# Fitting a nanobody to an acidic helix on a macro domain

The site on this macro domain-containing protein poses a mixed chemical problem. A helical face carries a row of glutamates interspersed with lysine and arginine, and beside it lies a hydrophobic patch. A binder must accommodate both kinds of charge while covering the nonpolar surface.

Target sequence: MNGVQFVFVFGSNLAGRHGKGAALYAKQHFGAEYGVGVGRTGNAYAIPTKDRELRTLSLEVVEEGIKAFIEYARERAREAPYEIFILTPIGCGLAGHAKANIAEIFKRLSLPENVLLSNTWVTD

Starting nanobody: QVQLQESGGGLVQAGGSLRLSCTASGRTFFVLVMGWFRQAPGKDREFVAAINASGSSTDNAGSVKGRFTISRDNAKNTVYLQMNSLKPEDTAVYYCAARRGYTYRRLEKYKYWGQGTQVTVSS

Modelled complex:
């Protein structure tokens, strides 16, 4: 695919351990870095859903990470229009939030055009 | 809402050092790019330094490179500016600022601002 760069958006812990689930996949395949639990590294973007002790963050705190991602993606749309962010159902795996609750946050905040949902939102 | 409070300003002789601190309220510090800007009398507010949310990347204006160091302590919701080898032209009100996103230098992108702390460098 000429000109397109996919960026994998995954749920992380604030310590950046990336030891299981989508975070491990991001480290193995998209350049997520151990020790970095927030923001872009390589072709991955971390949205925290667990704290440094791997306890689940509240939806309110997760939403703040989602807002930061959306601002980032909007800026990238202007500066790097070839980037497409693949958004996974962050917080819905090991962190235990219901997909409907996370999806409602994204619907309310409005995703920019350069963010696409991964198929895992619908595969259960 | 984020509220920012600077401290550590004051009067110092040229060649001296000061350390500024900025404490952020609330639970959002961990996602914020933090920056320091300054405004000298009669001049526009200018970029000094910034640090990304994780602390893994920093940027400094050319005029302070090698002299000022930005750092953050996410456990304390605090960003620091260590200012060494101070010069009279560093005299200004220093503002702590915060934003979401990723760019460092664009003043118009910073949504939250402190009230500022005066730094005066005497010759």
């Amino acid at each position: 695919m000429n000109g397109v760069q996919f960026v994998f958006v995954f749920g992380s812990n604030l310590a950046g351990r990336h030891g299981k689930g989508a975070a491990l996949y991001a480290k193995q395949h998209f350049g997520a870095e151990y020790g970095v639990g927030v923001g872009r590294t390589g072709n991955a973007y971390a949205i925290p859903t667990k704290d440094r002790e791997l306890r689940t963050l509240s939806l309110e705190v997760v939403e703040e990470g989602i807002k930061a991602f959306i601002e980032y993606a909007r800026e990238r749309a202007r500066e790097a229009p070839y980037e497409i962010f693949i958004l996974t159902p962050i917080g819905c795996g090991l962190a235990g939030h219901a997909k409907a609750n996370i999806a409602e946050i994204f619907k309310r905040l409005s995703l920019p055009e350069n963010v696409l949902l991964s198929n895992t939102w619908v595969t259960d | 809402q984020v509220q920012l409070q600077e401290s550590g300003g004051g009067l110092v002789q040229a060649g001296g050092s000061l350390r500024l601190s900025c404490t952020a309220s609330g639970r959002t510090f961990f996602v914020l790019v933090m920056g320091w800007f300054r405004q000298a009398p009669g001049k526009d507010r200018e970029f000094v330094a910034a640090i990304n949310a994780s602390g893994s990347s920093t940027d400094n204006a050319g005029s302070v490179k090698g002299r000022f160091t930005i750092s953050r302590d996410n456990a304390k919701n605090t960003v620091y500016l260590q200012m060494n080898s101070l010069k009279p032209e560093d005299t200004a009100v220093y503002y702590c600022a915060a934003r979401r996103g990723y760019t460092y230098r664009r003043l118009e992108k910073y949504k939250y601002w402190g009230q500022g702390t005066q730094v005066t460098v005497s010759s």

All structures and binding effects here are computed, not measured. Residues are numbered sequentially along each chain, without an antibody numbering scheme.

At the start, the nanobody's CDR1 and CDR2 loops cover the patch (target Leu14, Val38, Pro48 and Val61), while CDR3 follows the helix from target Glu64 to Glu79. Each step is compared with the parent, meaning the best design so far.

## Step 1: T28N + S56T

In CDR1, Thr28 rests against target Glu64, while Ser56 in CDR2 has no steady contact. Predicted affinity rises, and this variant becomes the parent.

Asn28 keeps the packing and adds a hydrogen bond to Glu64, whereas Thr56 only grazes target Val36. An amide donating to a carboxylate is the likelier benefit, though the changes are not tested separately.

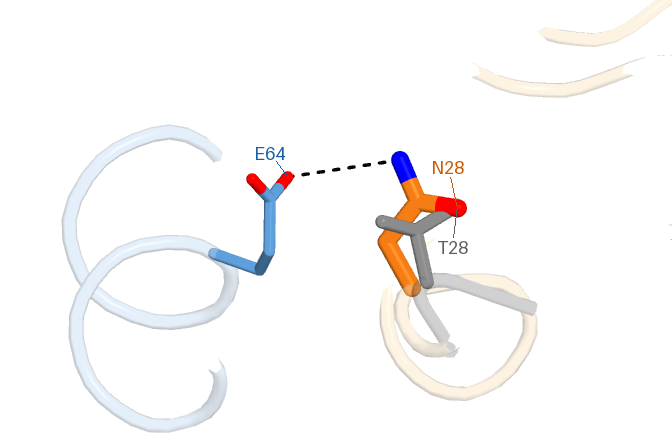
T28N beside target Glu64, with the old side chain in gray, the new one in orange and the target in blue. Dashes in these pictures mark polar contacts in a single prediction; some don't hold up in repeat predictions, and the text doesn't count them.

## Step 2: R27F + G101N

Arg27 in CDR1 leans on target Val61, and Gly101 in CDR3 skims target Ala68, Glu71, Tyr72 and Glu75. The variant is a far poorer predicted binder and is dropped.

It cannot be placed reliably on the target, so its contacts are unknown. Either change could be responsible.

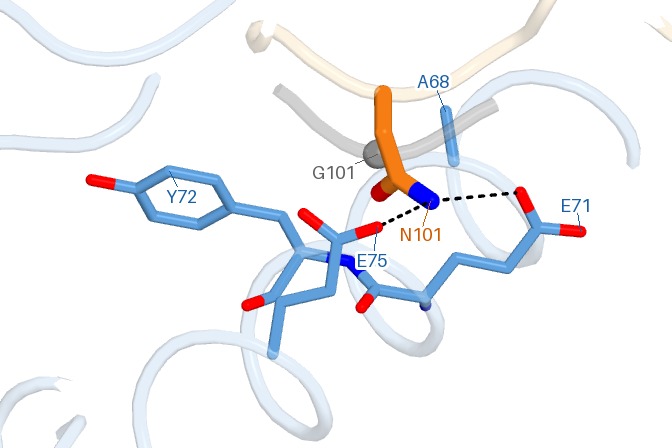
G101N with target Ala68, Glu71, Tyr72 and Glu75.

## Step 3: G101L

Only Gly101, lying lightly against the target helix, changes here. Predicted affinity falls sharply, so the parent stays.

No dependable complex emerges. Glycine probably lets CDR3 approach the helix more closely, or bend more freely, than a residue with a side chain can.

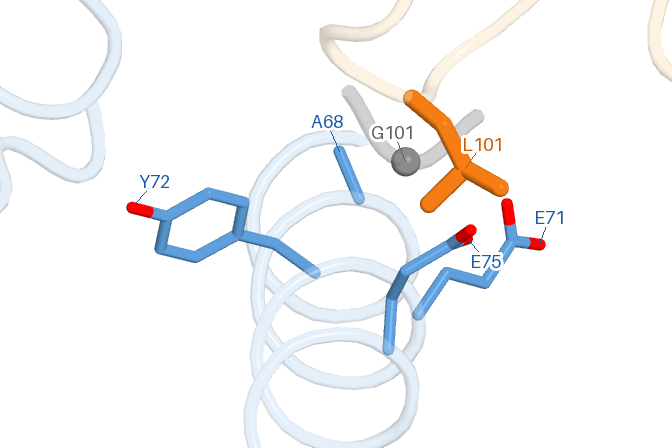
G101L with target Ala68, Glu71, Tyr72 and Glu75.

## Step 4: F30L + G101R

Phe30 in CDR1 covers target Leu14, Pro48 and Val61, while Gly101 sits near target Glu71 and Glu75. Predicted binding is greatly reduced, and neither change is kept.

The binding geometry is uncertain. Arginine would complement the glutamates in charge, but may have no room at position 101. The cost of shrinking Phe30 cannot be separated out.

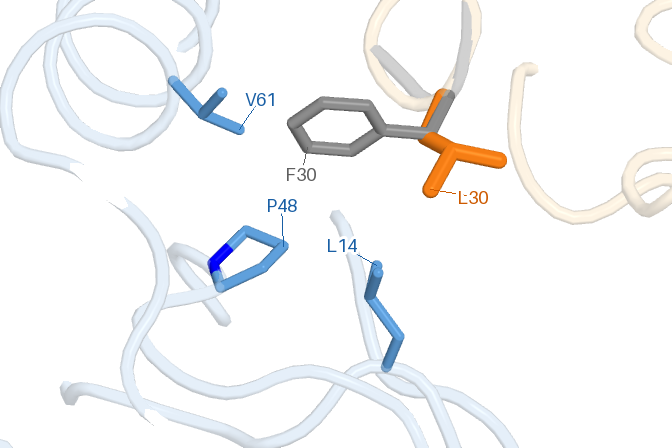
F30L, overlaid on the parent's pose, with target Leu14, Pro48 and Val61.

## Step 5: Y102H + Y104F + K109L

In CDR3, Tyr102 lies against target Tyr72, Glu75 and Arg76, with hydrogen bonds to Arg76 and Glu79 and a backbone bond to Glu75. Binder Tyr104 makes no lasting contact, and Lys109 sits near the like-charged target Arg78. This is a better predicted binder, and all three changes carry forward.

His102 preserves the tyrosine's contacts except the hydrogen bond to Arg76. Its neighbour Thr103 gains hydrogen bonds to Glu75 and Glu79, plus a backbone bond to Glu75. Phe104 and Leu109 do not engage the target. The smaller ring may let the loop settle, and removing the lysine may ease repulsion, but the credit cannot be divided.

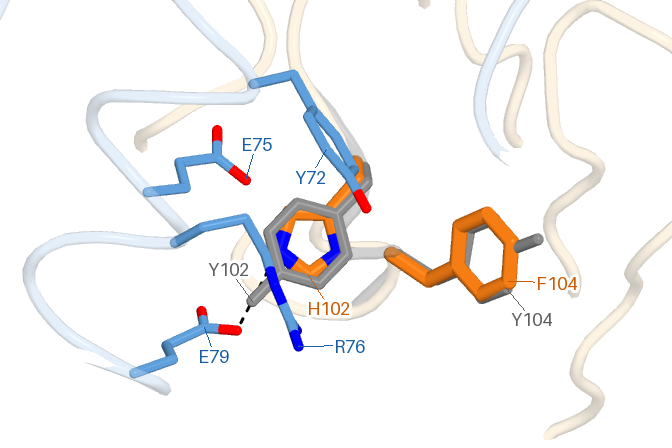
Y102H + Y104F with target Tyr72, Glu75, Arg76 and Glu79.

## Step 6: R100Y

Arg100 in CDR3 forms a salt bridge with target Glu64 and stretches over Lys67, Ala68 and Glu71, close to the lysine's positive charge. Predicted binding is improved, giving a new parent.

Tyr100 covers the same residues and hydrogen-bonds to Glu64, while binder Val31 gains contact with target Gly65. A neutral ring probably suits this spot because it satisfies the glutamate without repelling the lysine. A salt bridge has to be judged together with its neighbours.

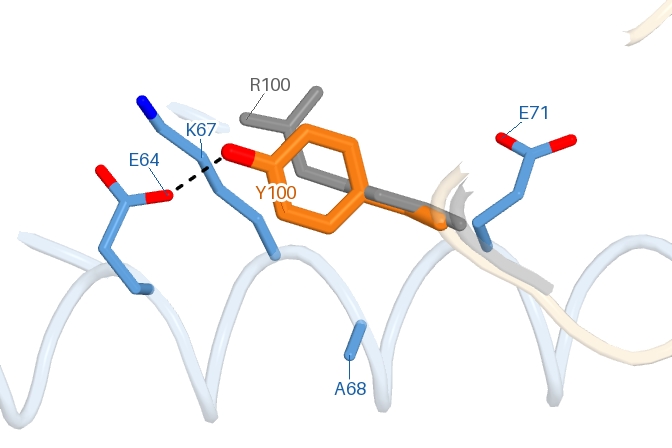
R100Y with target Glu64, Lys67, Ala68 and Glu71.

## Step 7: R27G + H102E

Binder Arg27 touches target Val61, and His102 sits among target Tyr72, Glu75 and Arg76, bonding to Glu79. Predicted affinity falls, and the parent is retained.

Gly27 loses the Val61 contact. Glu102 gains a salt bridge to Arg76 but brings negative charge near Glu75, and neither it nor binder Thr103 bonds to Glu79. Together, these costs plausibly outweigh the new ion pair.

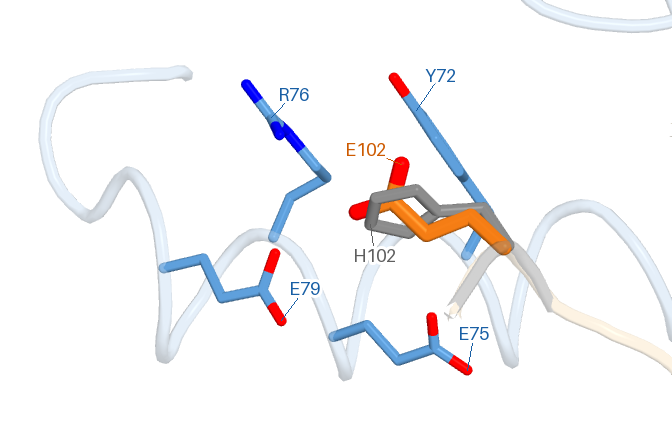
H102E with target Tyr72, Glu75, Arg76 and Glu79.

## Step 8: R27W + V31I + Y100T

In CDR1, Arg27 meets target Val61, and Val31 meets target Glu64, Gly65 and Ala68. Binder Tyr100 lies along the helix, bonded to Glu64. A large drop in predicted affinity rules this variant out.

There is no trustworthy pose to inspect. Threonine may be too short to replace the tyrosine, or the larger CDR1 residues may crowd the interface.

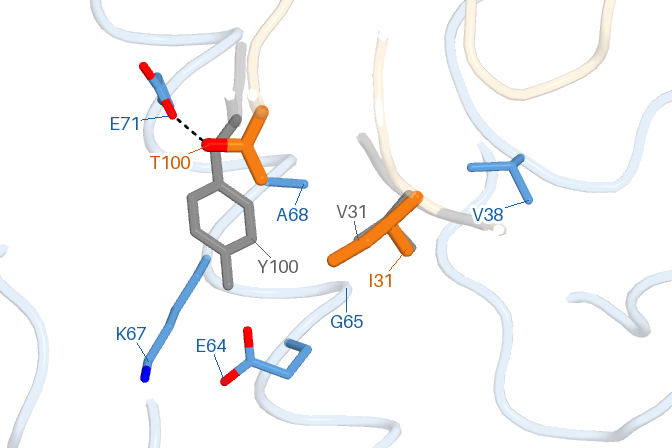
V31I + Y100T with target Val38, Glu64, Gly65, Lys67, Ala68 and Glu71.

## Step 9: G101K + H102W

Binder Gly101 brushes the helix, and His102 nestles against target Tyr72, Glu75 and Arg76. The result is a much poorer predicted binder, which is discarded.

Its placement is unresolved. The outcome fits a need for glycine at position 101, although the bulky tryptophan could also contribute.

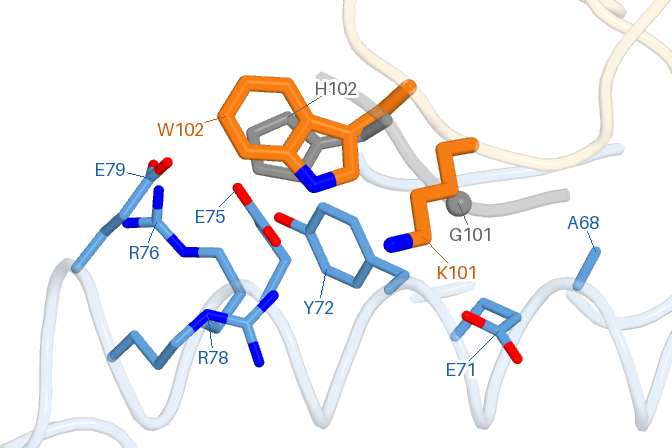
G101K + H102W with target residues including Ala68, Tyr72, Glu75 and Arg76.

## Step 10: F30I + S54L + Y100F

Binder Phe30 covers the hydrophobic patch, Ser54 in CDR2 lightly touches target Val36 and Val38, and Tyr100 bonds to target Glu64. Predicted affinity falls steeply, leaving the parent in place.

No reliable pose is found. Phenylalanine lacks the hydroxyl needed for the Glu64 bond, but the altered shapes at positions 30 and 54 could matter as much or more.

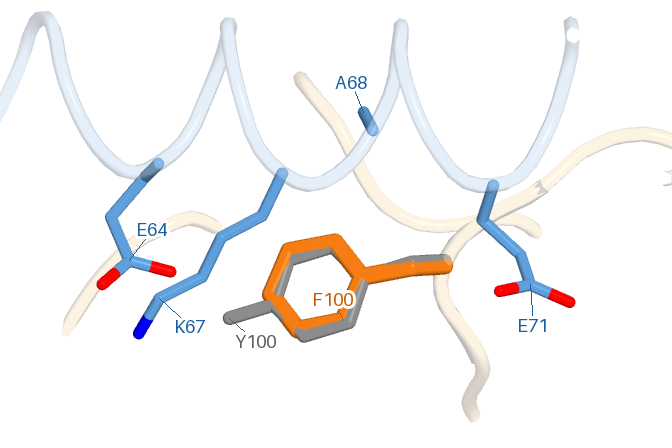
Y100F, overlaid on the parent's pose, with target Glu64, Lys67, Ala68 and Glu71.

## Step 11: N28T + R99K + Y100R

Binder Asn28 and Tyr100 both hydrogen-bond to target Glu64, while Arg99 in CDR3 pairs with target Glu71 and Glu75. Predicted binding is reduced, so the changes are set aside.

Thr28 loses its hydrogen bond, and Lys99 reaches only Glu75. Arg100 recovers its salt bridge but again lies near target Lys67. Elsewhere, binder Arg106 approaches the like-charged target Arg78, and Val31 leaves target Gly65. Undoing step 6 probably explains at least part of the loss.

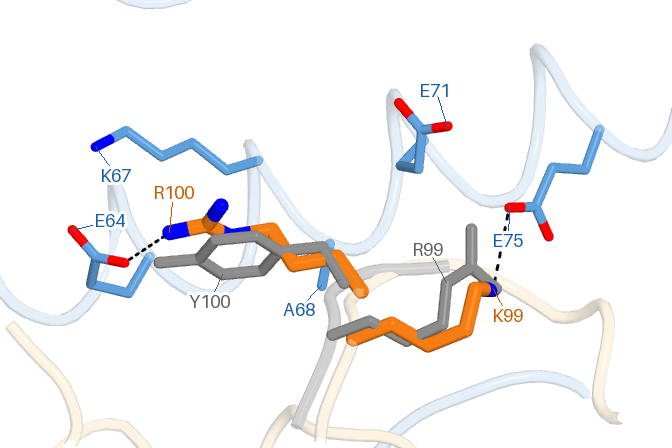
R99K + Y100R with target Glu64, Lys67, Ala68, Glu71 and Glu75.

## Step 12: F30T + H102K + T103S

Binder Phe30 contacts target Leu14, Pro48 and Val61, while His102 and Thr103 bond to target Glu75 and Glu79. Predicted binding is severely reduced, and the parent stands.

Without a credible complex, the cause is unclear. Threonine would cover less of the patch, and the CDR3 changes could disturb the hydrogen bonds.

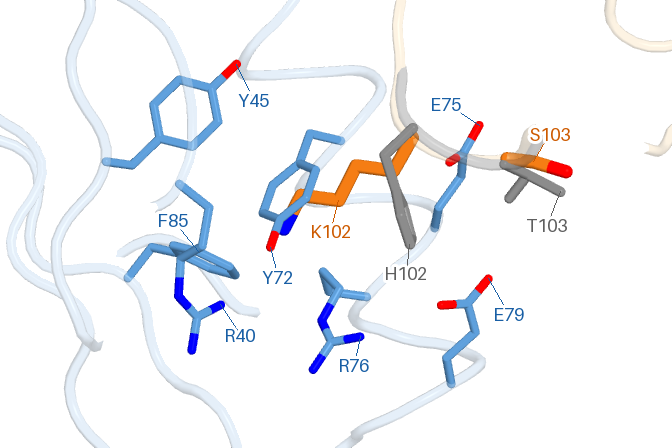
H102K + T103S, overlaid on the parent's pose, with target residues including Tyr72, Glu75, Arg76 and Glu79.

## Step 13: N28T + V31L

Binder Asn28 bonds to target Glu64, and Val31 fits against target Glu64, Gly65 and Ala68. Predicted binding is essentially unchanged, so the parent is kept.

Thr28 gives up the hydrogen bond, Leu31 trades Ala68 for target Pro48, and binder Arg27 leaves target Val61. These effects may cancel, or each may simply be small.

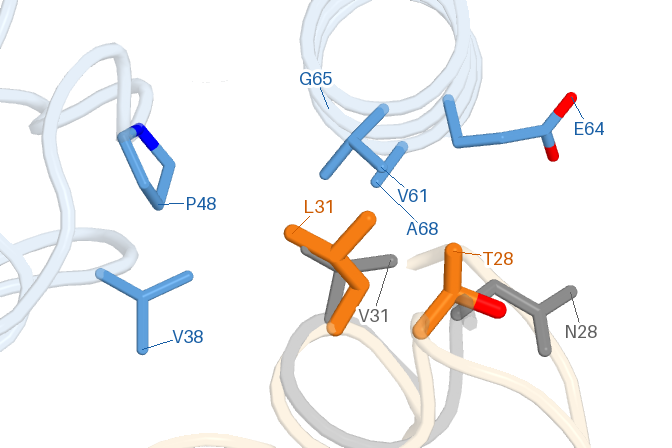
N28T + V31L with target Val38, Pro48, Val61, Glu64, Gly65 and Ala68.

## Step 14: R27M + G101E + T103R

Binder Arg27 rests on target Val61, Gly101 skims the helix, and Thr103 bonds to target Glu75 and Glu79. This variant is a far poorer predicted binder and goes no further.

Its contacts cannot be assigned with confidence. Glu101 would add both bulk and negative charge beside target Glu71 and Glu75, though the other changes may share the blame.

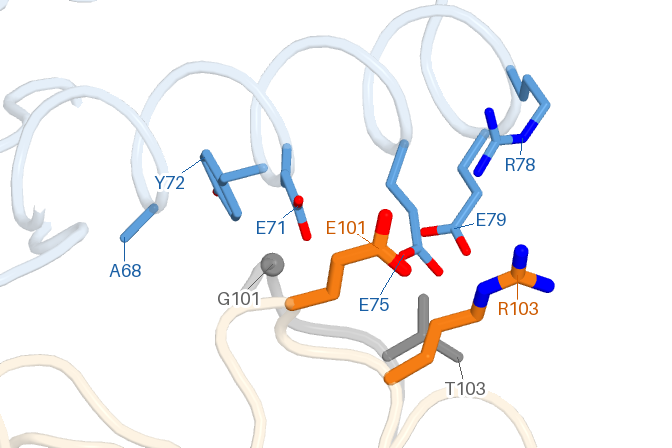
G101E + T103R with target Ala68, Glu71, Tyr72, Glu75, Arg78 and Glu79.

## Step 15: S54L

Ser54 in CDR2 makes glancing contact with target Val36 and Val38. Predicted affinity falls a long way, and serine stays.

Leu54 does settle against Val36, but binder Ala53 loses target Val38, Val31 loses target Gly65, and His102 no longer rests on target Arg76. The larger side chain seems to shift the whole nanobody, gaining local contact at the expense of the wider fit. It may also account for much of the loss in step 10.

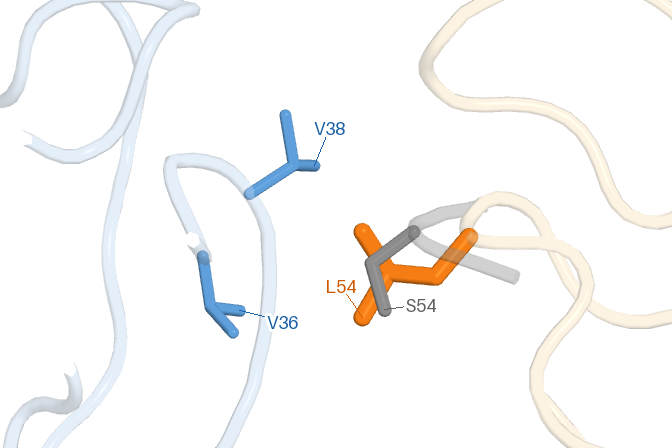
S54L with target Val36 and Val38.

## What this target wants

The best design comes from step 6 and carries T28N + S56T + R100Y + Y102H + Y104F + K109L. It is a far better predicted binder than the starting nanobody, with a confidently modelled interface.

Final sequence: QVQLQESGGGLVQAGGSLRLSCTASGRNFFVLVMGWFRQAPGKDREFVAAINASGTSTDNAGSVKGRFTISRDNAKNTVYLQMNSLKPEDTAVYYCAARYGHTFRRLELYKYWGQGTQVTVSS

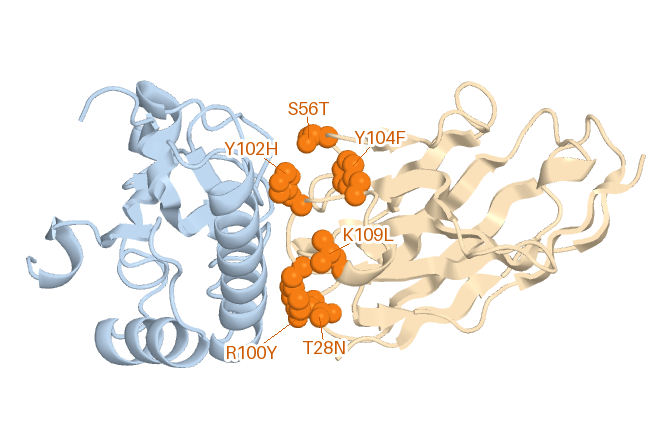
The final complex, with the target in pale blue, the binder in pale orange and the side chains that differ from the start as orange spheres.

Along the helix, the predictions favor mostly neutral hydrogen-bond donors: Tyr100 for target Glu64, and His102 and Thr103 for target Glu75 and Glu79. Binder Asn28 also bonds to Glu64, though it appears replaceable when Leu31 is present. Positive charge fits at binder position 99, where arginine spans target Glu71 and Glu75.

At the hydrophobic patch, the favored design keeps the aromatic Phe30 and small Ala53, with an aliphatic residue at position 31. Every variant lacking Phe30 fares badly, but each carries other changes too.

The predictions argue against any of the side chains tried at binder position 101, and against bulk at position 54, so a light contact need not mean spare room. They also disfavor salt bridges that bring a like charge close, as with Arg100 beside target Lys67 and, less certainly, Glu102 beside target Glu75.